# Mutating a nanobody against frog profilin

A tyrosine on a helix near the C-terminus of profilin offers a binder both an aromatic ring and a hydroxyl group. Profilin is an actin-binding protein, and this one, from Neobatrachia frogs, was the target of a 115-residue nanobody. All structures and outcomes below are model predictions, unverified by experiment.

Target: MSWNDYINNFVDGTVCTDAVILSLSPPHGVWAGHSSGNLCSVTAQEITPLISKDRNQLFINGIVLGGVKCSVLRDLWNEDSQQCLDARTKSSDGGTTFNIHMVRTNQAIVILKGGNGIHGGQLSQKCFDTIKYLRGVGY

Starting nanobody: EVQLVESGGGLVQAGESLRLSCAASGSTFGLTMYGWYRQPPGKQREGVAAIFSRGLIAYAESVKGRFAISKANAKNTVYLQMNSLRPEDTAVYYCKVSRGYDGYWGQGTQVTVSS

Co-folded model of the target and the binder:
């Protein structure tokens, strides 16, 4: 079983259109990502602010994922029962923006991008049982 | 409501095999995960294997290559084939199924592996 199988489980082309799994620990290597998406291009430099102690900078500066700027909507990263962060892509020209749901486990960060009109709760619900399983087996 | 009934547990010697079954009944439409967990003596419950609706099959590292999970869709039944059993596999084994945030557990079946 490969980490690509997890990506294929998440990306259905409607609720979730892009996904990446990467190491929680530096240097934040990508374990797998959807090959036609942009999240697989995420860099350690882009991830470093996500795990920083200074959480206010995430709301002030936003985050960048695979070269795409995002606004942080809700930060539950340090809340033991959620360990997640919600964001939304920015549009410079008023085009469509998409919800981003990020979840940490013991060893990994999982990032999902929603399709057009997809709510952040739908992304959370889509990955919940899979993320809970990963935590349950030590990841 | 989903009801789960596990079977197939028992006492075996190290190196032997067991096959666990879990039959799901009730409101089973739309279940997205079928899995096995276990609780070793004195330890917390841990994941063993799972099948997800889009075909992902996942195993804990300690059981890879020895255990195989499968599902009979027509019977809403998930199986765990446990080969090359070791004393550390001794545990109560629980079936779990889920649909989004809703999770349903079986009552558990004891597996004991003697050296």
């Amino acid at each position: 079983m490969s980490w690509n199988d997890y990506i294929n489980n998440f990306v259905d082309g409607t609720v979730c259109t892009d996904a990446v799994i990467l190491s929680l620990s530096p240097p934040h290597g990508v374990w797998a990502g959807h090959s036609s998406g942009n999240l697989c291009s995420v860099t350690a430099q882009e991830i470093t602010p996500l795990i920083s102690k200074d959480r206010n900078q995430l709301f002030i500066n936003g985050i960048v994922l695979g070269g795409v700027k995002c606004s942080v909507l809700r930060d539950l990263w340090n809340e033991d029962s959620q360990q997640c962060l919600d964001a939304r892509t920015k549009s410079s020209d008023g085009g469509t923006t998409f919800n981003i749901h990020m979840v940490r486990t013991n060893q990994a960060i999982v990032i999902l991008k929603g399709g057009n009109g997809i709510h952040g709760g739908q992304l959370s619900q889509k990955c919940f049982d899979t993320i809970k399983y990963l935590r349950g087996v030590g990841y | 409501e989903v009801q789960l009934v596990e079977s197939g547990g028992g006492l075996v010697q190290a190196g032997e095999s067991l096959r666990l079954s879990c039959a799901a009944s009730g409101s089973t439409f739309g279940l997205t995960m079928y899995g096995w967990y276990r609780q070793p003596p004195g330890k917390q419950r841990e994941g063993v294997a799972a099948i997800f609706s889009r075909g992902l099959i996942a195993y804990a590292e300690s059981v890879k290559g020895r255990f195989a999970i499968s599902k009979a869709n027509a019977k809403n039944t998930v199986y765990l084939q446990m080969n090359s059993l070791r004393p550390e596999d001794t545990a109560v084994y629980y079936c779990k199924v889920s649909r989004g945030y809703d999770g349903y557990w079986g009552q558990g079946t004891q597996v004991t592996v003697s050296s």

Numbering is sequential along each chain and follows no antibody scheme. At the start, the nanobody's Ala50, Phe52 and Ala58 in CDR2 surrounded that tyrosine, target Tyr133, while its Arg54 and Leu56 reached the target's N-terminal region. Its Thr32 and Ser98 hydrogen-bonded to target Asp129, and its Tyr101 lay against target Ser124, Gln125 and Phe128. Each mutant was built on, and compared with, the best design so far, called the current lead.

## Tyr34Met/Gly103Glu

For predicted binding to the target, Tyr34Met/Gly103Glu was highly beneficial. Position 34 in CDR1 made no stable contact before or after. In CDR3, Glu103 formed a salt bridge with target Lys132 where glycine had offered nothing, and the nanobody's Tyr101 gained a hydrogen bond to the backbone of target Gly121. Charge pairing is a plausible explanation, although neither mutation was tested alone. This mutant became the current lead.

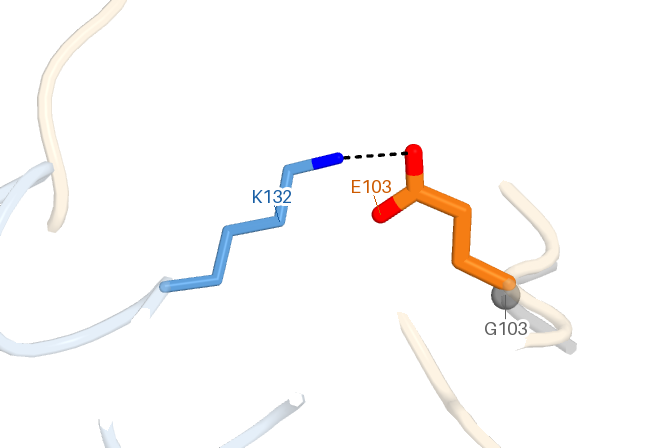
Gly103Glu beside target Lys132, with the old side chain in gray, the new one in orange and target residues in blue. Throughout, dashed lines are the polar contacts of just the one model drawn; the description keeps to bonds found in a majority of the models.

## Ala58Pro

Under Ala58Pro, the modelled affinity moved upward. This CDR2 position kept its packing and backbone hydrogen bond with target Tyr133 and now also touched target Tyr6. The nanobody's Tyr37 joined in against Tyr133. Proline restricts the backbone and presents a nonpolar ring, either of which may suit a place between tyrosines. The mutation was carried forward.

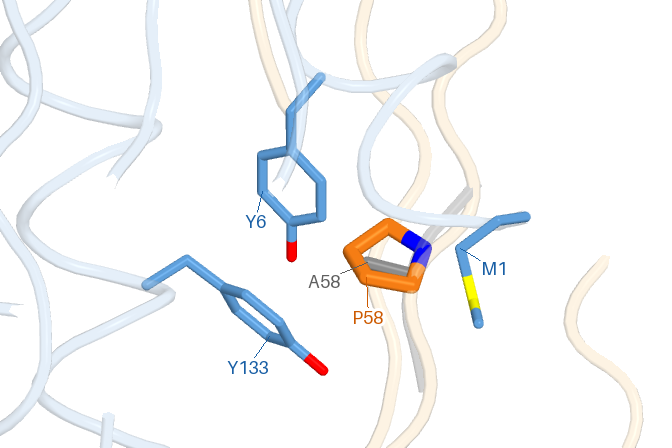
Ala58Pro with target Met1, Tyr6 and Tyr133.

## Thr32Tyr/Leu56Pro

Here Thr32Tyr/Leu56Pro sharply lowered predicted binding. Thr32 in CDR1 had hydrogen-bonded to target Asp129, and Leu56 in CDR2 had rested on target Asp5, Tyr6 and Asn9. The mutant could not be placed reliably, so its contacts were unknown. Crowding by tyrosine and loop distortion by proline were both possible, and the lead stood.

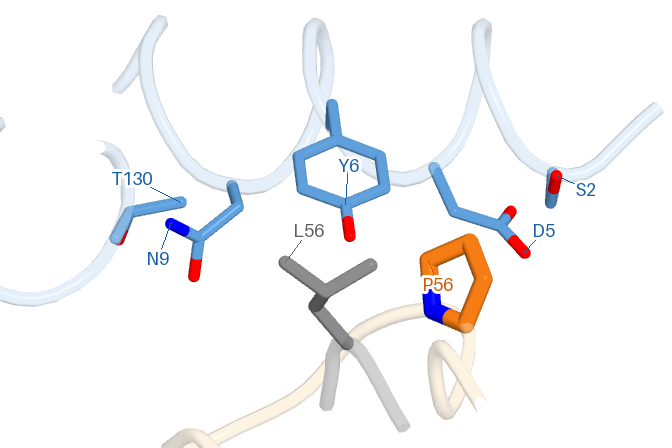
Leu56Pro, overlaid on the lead's pose, near target Asp5, Tyr6 and Asn9.

## Phe52Leu/Leu56Ile

Phe52Leu/Leu56Ile was predicted to be very harmful to binding and was discarded. Phe52 in CDR2 had covered target Asp129, Thr130 and Tyr133. Leucine lacks its flat ring, while isoleucine at 56 branches closer to the backbone than leucine does. No dependable complex emerged, suggesting that hydrophobicity alone was insufficient at one or both positions.

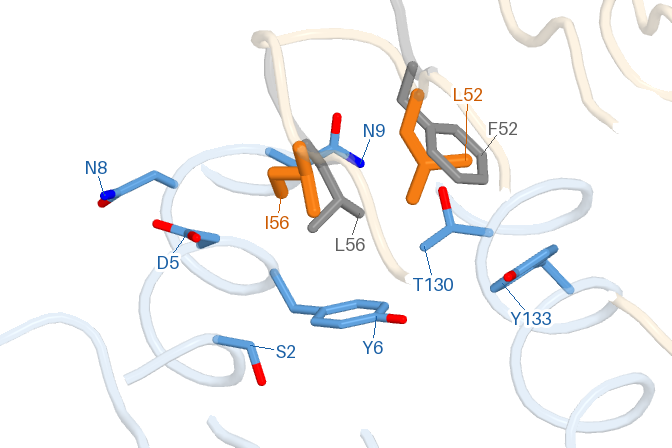
Phe52Leu/Leu56Ile, overlaid on the lead's pose, with target Asp5, Tyr6, Asn9, Thr130 and Tyr133.

## Arg54Tyr

Under Arg54Tyr, the expected affinity fell steeply. In the current lead, this CDR2 arginine hydrogen-bonded to the backbone of target Asn8, Asn9 and Val11 and lay against Asn9 and Asp12, despite the like charge of target Lys126 nearby. A stiff phenol probably could not reproduce that network. The mutant's position on the target was uncertain, and arginine stayed.

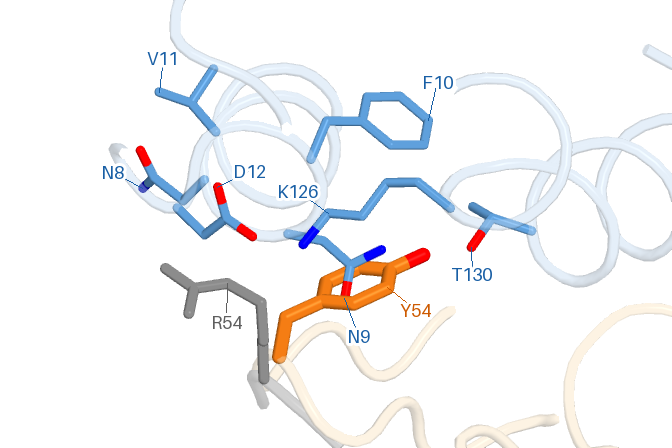
Arg54Tyr, overlaid on the lead's pose, near target Asn8, Asn9, Val11, Asp12 and Lys126.

## Arg54Lys

Here Arg54Lys greatly reduced computed binding and was not kept. Lysine still hydrogen-bonded to the backbone of target Asn8 and Val11, touched Asn9 and sat near Lys126. However, the hydrogen bond to Asn9 and the contact with Asp12 disappeared. Positive charge alone therefore seemed insufficient, perhaps because arginine's broad guanidinium group spans more of this surface.

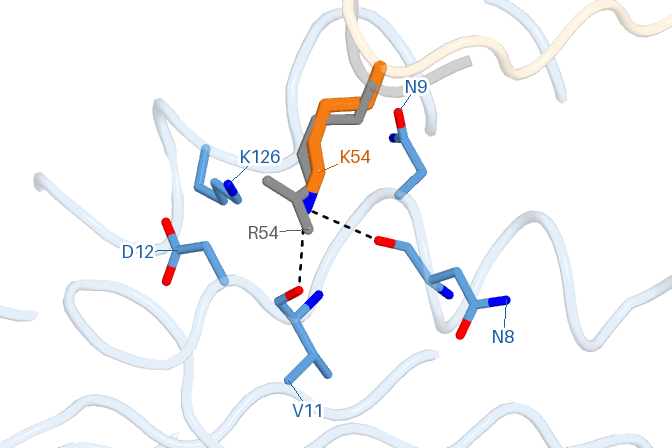
Arg54Lys with target Asn8, Asn9, Val11, Asp12 and Lys126.

## Phe52Tyr/Leu56Tyr

For modelled binding, Phe52Tyr/Leu56Tyr was severely detrimental, leaving the lead unchanged. It added a hydroxyl to the ring lying on target Asp129, Thr130 and Tyr133, and put a bulky aromatic in place of the leucine beside target Tyr6. Either might have overfilled its space, but the model settled on no arrangement that could show which.

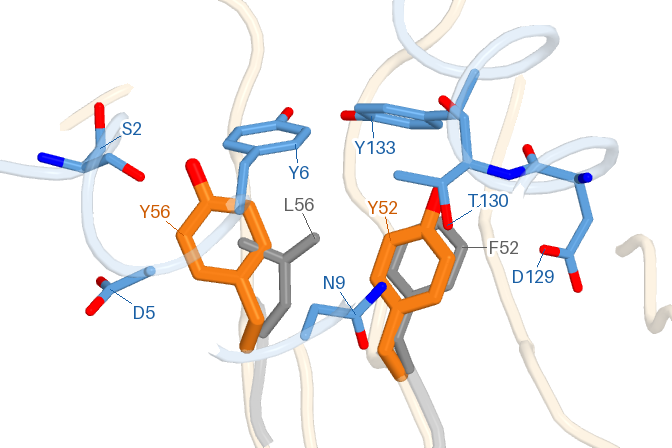
Phe52Tyr/Leu56Tyr, overlaid on the lead's pose, with target Tyr6, Asn9, Asp129, Thr130 and Tyr133.

## Arg54Gln

Under Arg54Gln, predicted affinity dropped far below the lead's, and the binding mode became unclear. Glutamine can donate hydrogen bonds and avoids repelling target Lys126, but it is shorter than arginine and uncharged. Arginine's reach to the target backbone around Asn8 to Val11 apparently outweighed any repulsion, and it was retained.

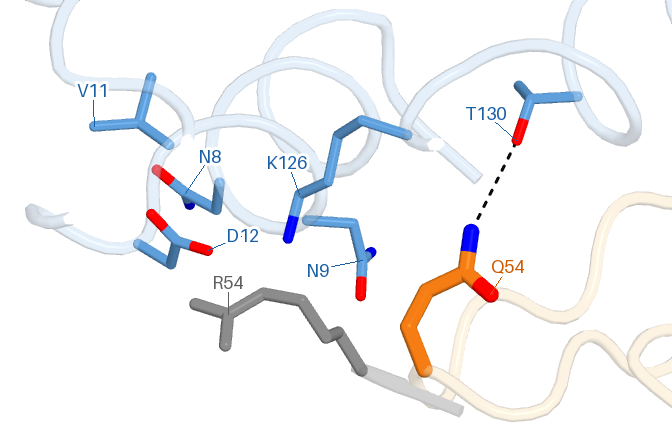
Arg54Gln with target Asn8, Asn9, Val11, Asp12 and Lys126.

## Thr32Tyr

Here Thr32Tyr alone weakened expected binding drastically and was rejected. Threonine's hydroxyl had met target Asp129 at short range, whereas tyrosine holds its hydroxyl much farther out, on a ring that may not have fitted. No trustworthy pose resulted. This mutation could by itself account for the earlier Thr32Tyr/Leu56Pro outcome, leaving the effect of Pro56 unresolved.

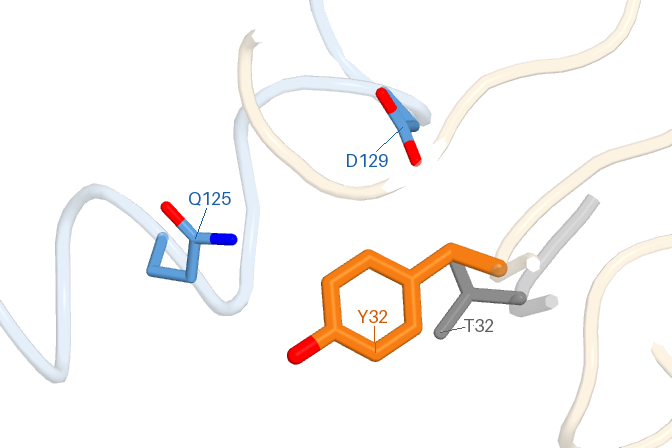
Thr32Tyr beside target Gln125 and Asp129.

## Leu56Asp

Leu56Asp was computed to be strongly harmful to binding, and the mutant had no well-defined placement. It exchanged the nonpolar side chain on target Asp5, Tyr6 and Asn9 for a short carboxylate. Lost packing and repulsion from Asp5 were both reasonable explanations. The current lead kept leucine.

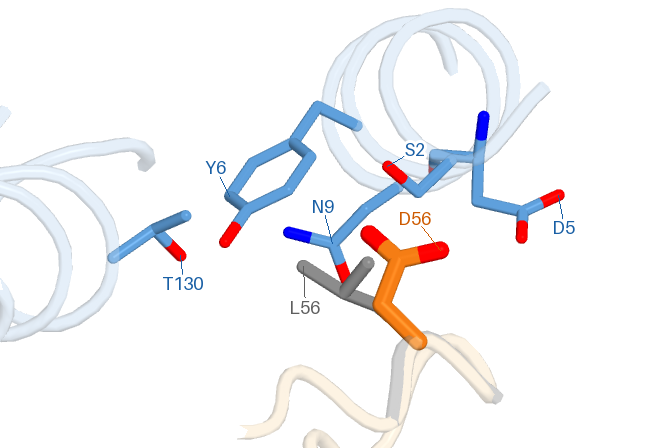
Leu56Asp, overlaid on the lead's pose, near target Asp5, Tyr6 and Asn9.

## Ser98Ile

Under Ser98Ile, the modelled affinity moved downward. This CDR3 position traded its hydrogen bond to target Asp129 for packing against Phe128 and Asp129.

Elsewhere, the nanobody's Arg54 lost its bonds to the backbone of target Asn8 and Val11 and found that of Lys126, while its Tyr37 left target Tyr133. New packing by its Met33 on target Asp129 and Glu103 on target Lys132 did not compensate. The carboxylate seemed to prefer a small polar partner, and serine stayed.

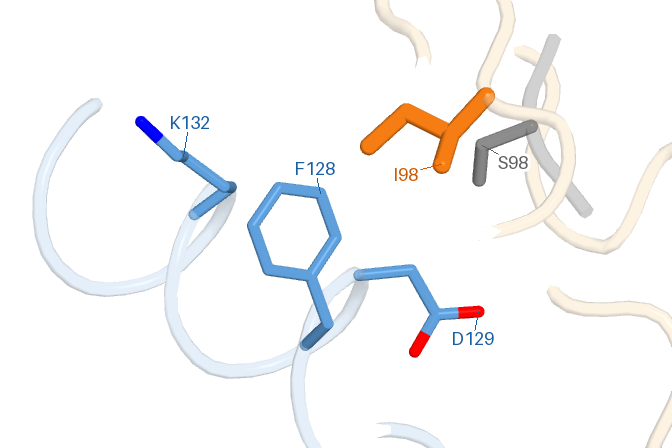
Ser98Ile with target Phe128, Asp129 and Lys132.

## Arg54Thr/Leu56Trp

Here Arg54Thr/Leu56Trp cut predicted binding heavily and was set aside. Threonine was probably too short for arginine's bonds to the target backbone, and tryptophan may have crowded leucine's place on target Asp5, Tyr6 and Asn9. The complex was too uncertain to inspect, and the mutations' effects could not be separated.

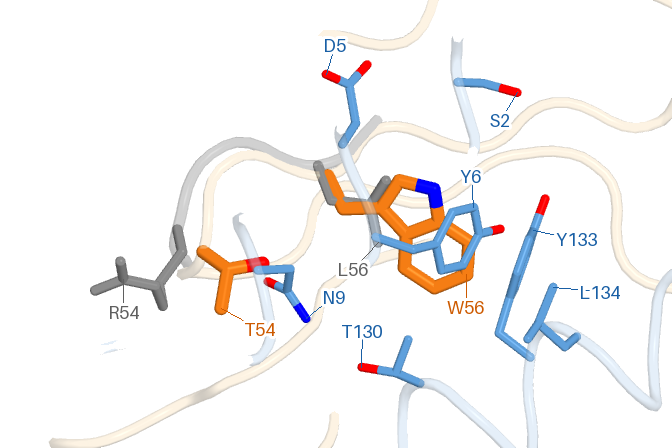
Arg54Thr/Leu56Trp, overlaid on the lead's pose, with target Asp5, Tyr6, Asn9 and Thr130.

## Ala50Ile

For expected binding to the target, Ala50Ile was beneficial. Both side chains at this CDR2 position touched target Tyr133, but isoleucine may have filled the space beside the ring more fully.

The contacts alone did not explain the gain. The nanobody's Tyr37 left Tyr133, its Gly47 lost a backbone hydrogen bond with target Gly136, and its Arg54 lost the bond to target Asn9. This mutant nevertheless became the current lead.

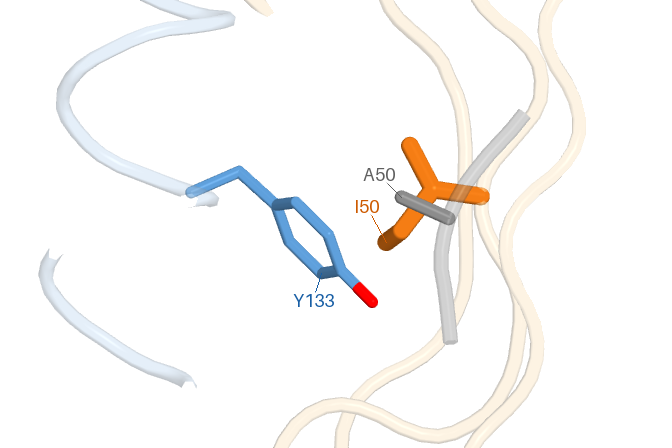
Ala50Ile beside target Tyr133.

## Pro58Ala

Under Pro58Ala, which restored the original residue, computed affinity declined sharply. Alanine still touched target Tyr133 and added target Met1, and the nanobody's Met33 met target Asp129. However, its Phe52 lost contact with Asp129 and its Leu56 with target Asp5. These shifts suggested that proline helped hold CDR2 in shape, and it remained in the lead.

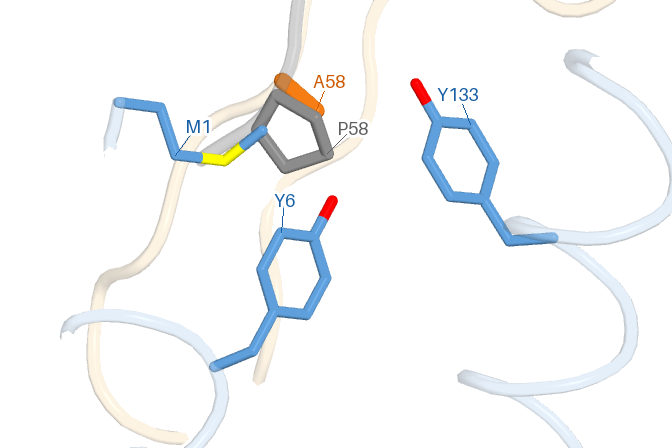
Pro58Ala with target Met1, Tyr6 and Tyr133.

## Phe52Leu/Arg54Leu

Here Phe52Leu/Arg54Leu lowered modelled binding greatly, with no credible pose, and was dropped. It removed both the ring against target Tyr133 and the hydrogen-bond donors facing target Asn8 and Val11. Since every lone replacement of Arg54 had fared poorly, the cost of losing Phe52 remained unknown.

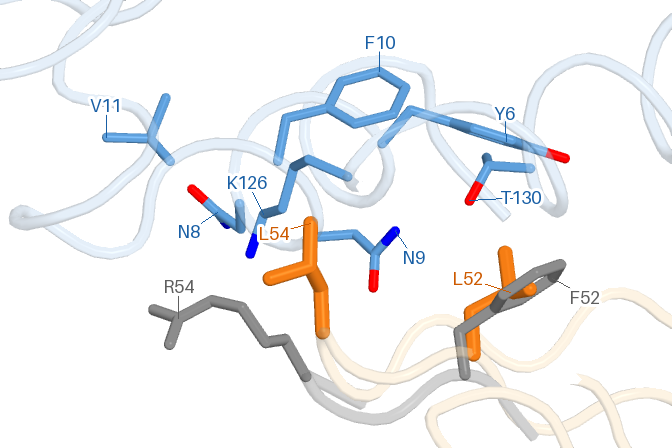
Phe52Leu/Arg54Leu, overlaid on the lead's pose, with target Asn8, Asn9, Val11 and Thr130.

## What the predictions favor against profilin

The best design carried Tyr34Met/Ala50Ile/Ala58Pro/Gly103Glu. It had a confidently modelled interface and was predicted to bind far better than the starting nanobody.

Final nanobody: EVQLVESGGGLVQAGESLRLSCAASGSTFGLTMMGWYRQPPGKQREGVAIIFSRGLIPYAESVKGRFAISKANAKNTVYLQMNSLRPEDTAVYYCKVSRGYDEYWGQGTQVTVSS

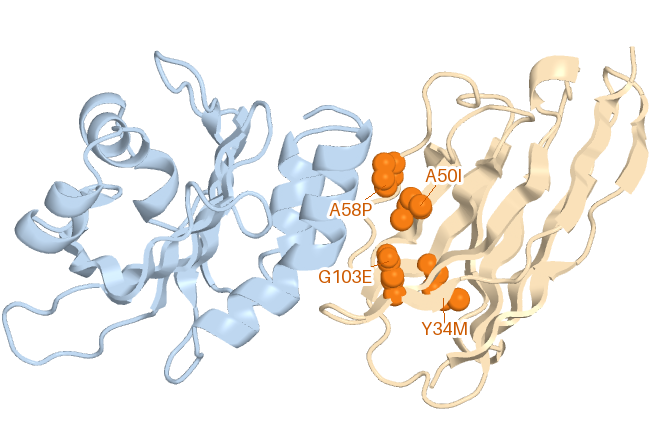
The final complex, with profilin in pale blue, the nanobody in pale orange and side chains that differ from the start as orange spheres.

The predictions favor nonpolar packing around target Tyr133, supplied by the binder's Ile50, Phe52 and Pro58, although Phe52 was never mutated alone. Toward the target's N-terminus, they favor Leu56 against Met1, Asp5, Tyr6 and Asn9, and specifically arginine at 54 for the backbone of Asn8 and Val11.

Target Asp129 appears best served by small hydroxyl side chains at binder positions 32 and 98. Target Lys132 appears to suit an acidic partner at 103, though that glutamate arrived together with Met34. The binder's Tyr101 covers target Ser124, Gln125 and Phe128, but its importance went untested.

The predictions argue against bulk at 32 or 98, an acid at 56, a return to alanine at 58, and replacing Arg54, even with lysine.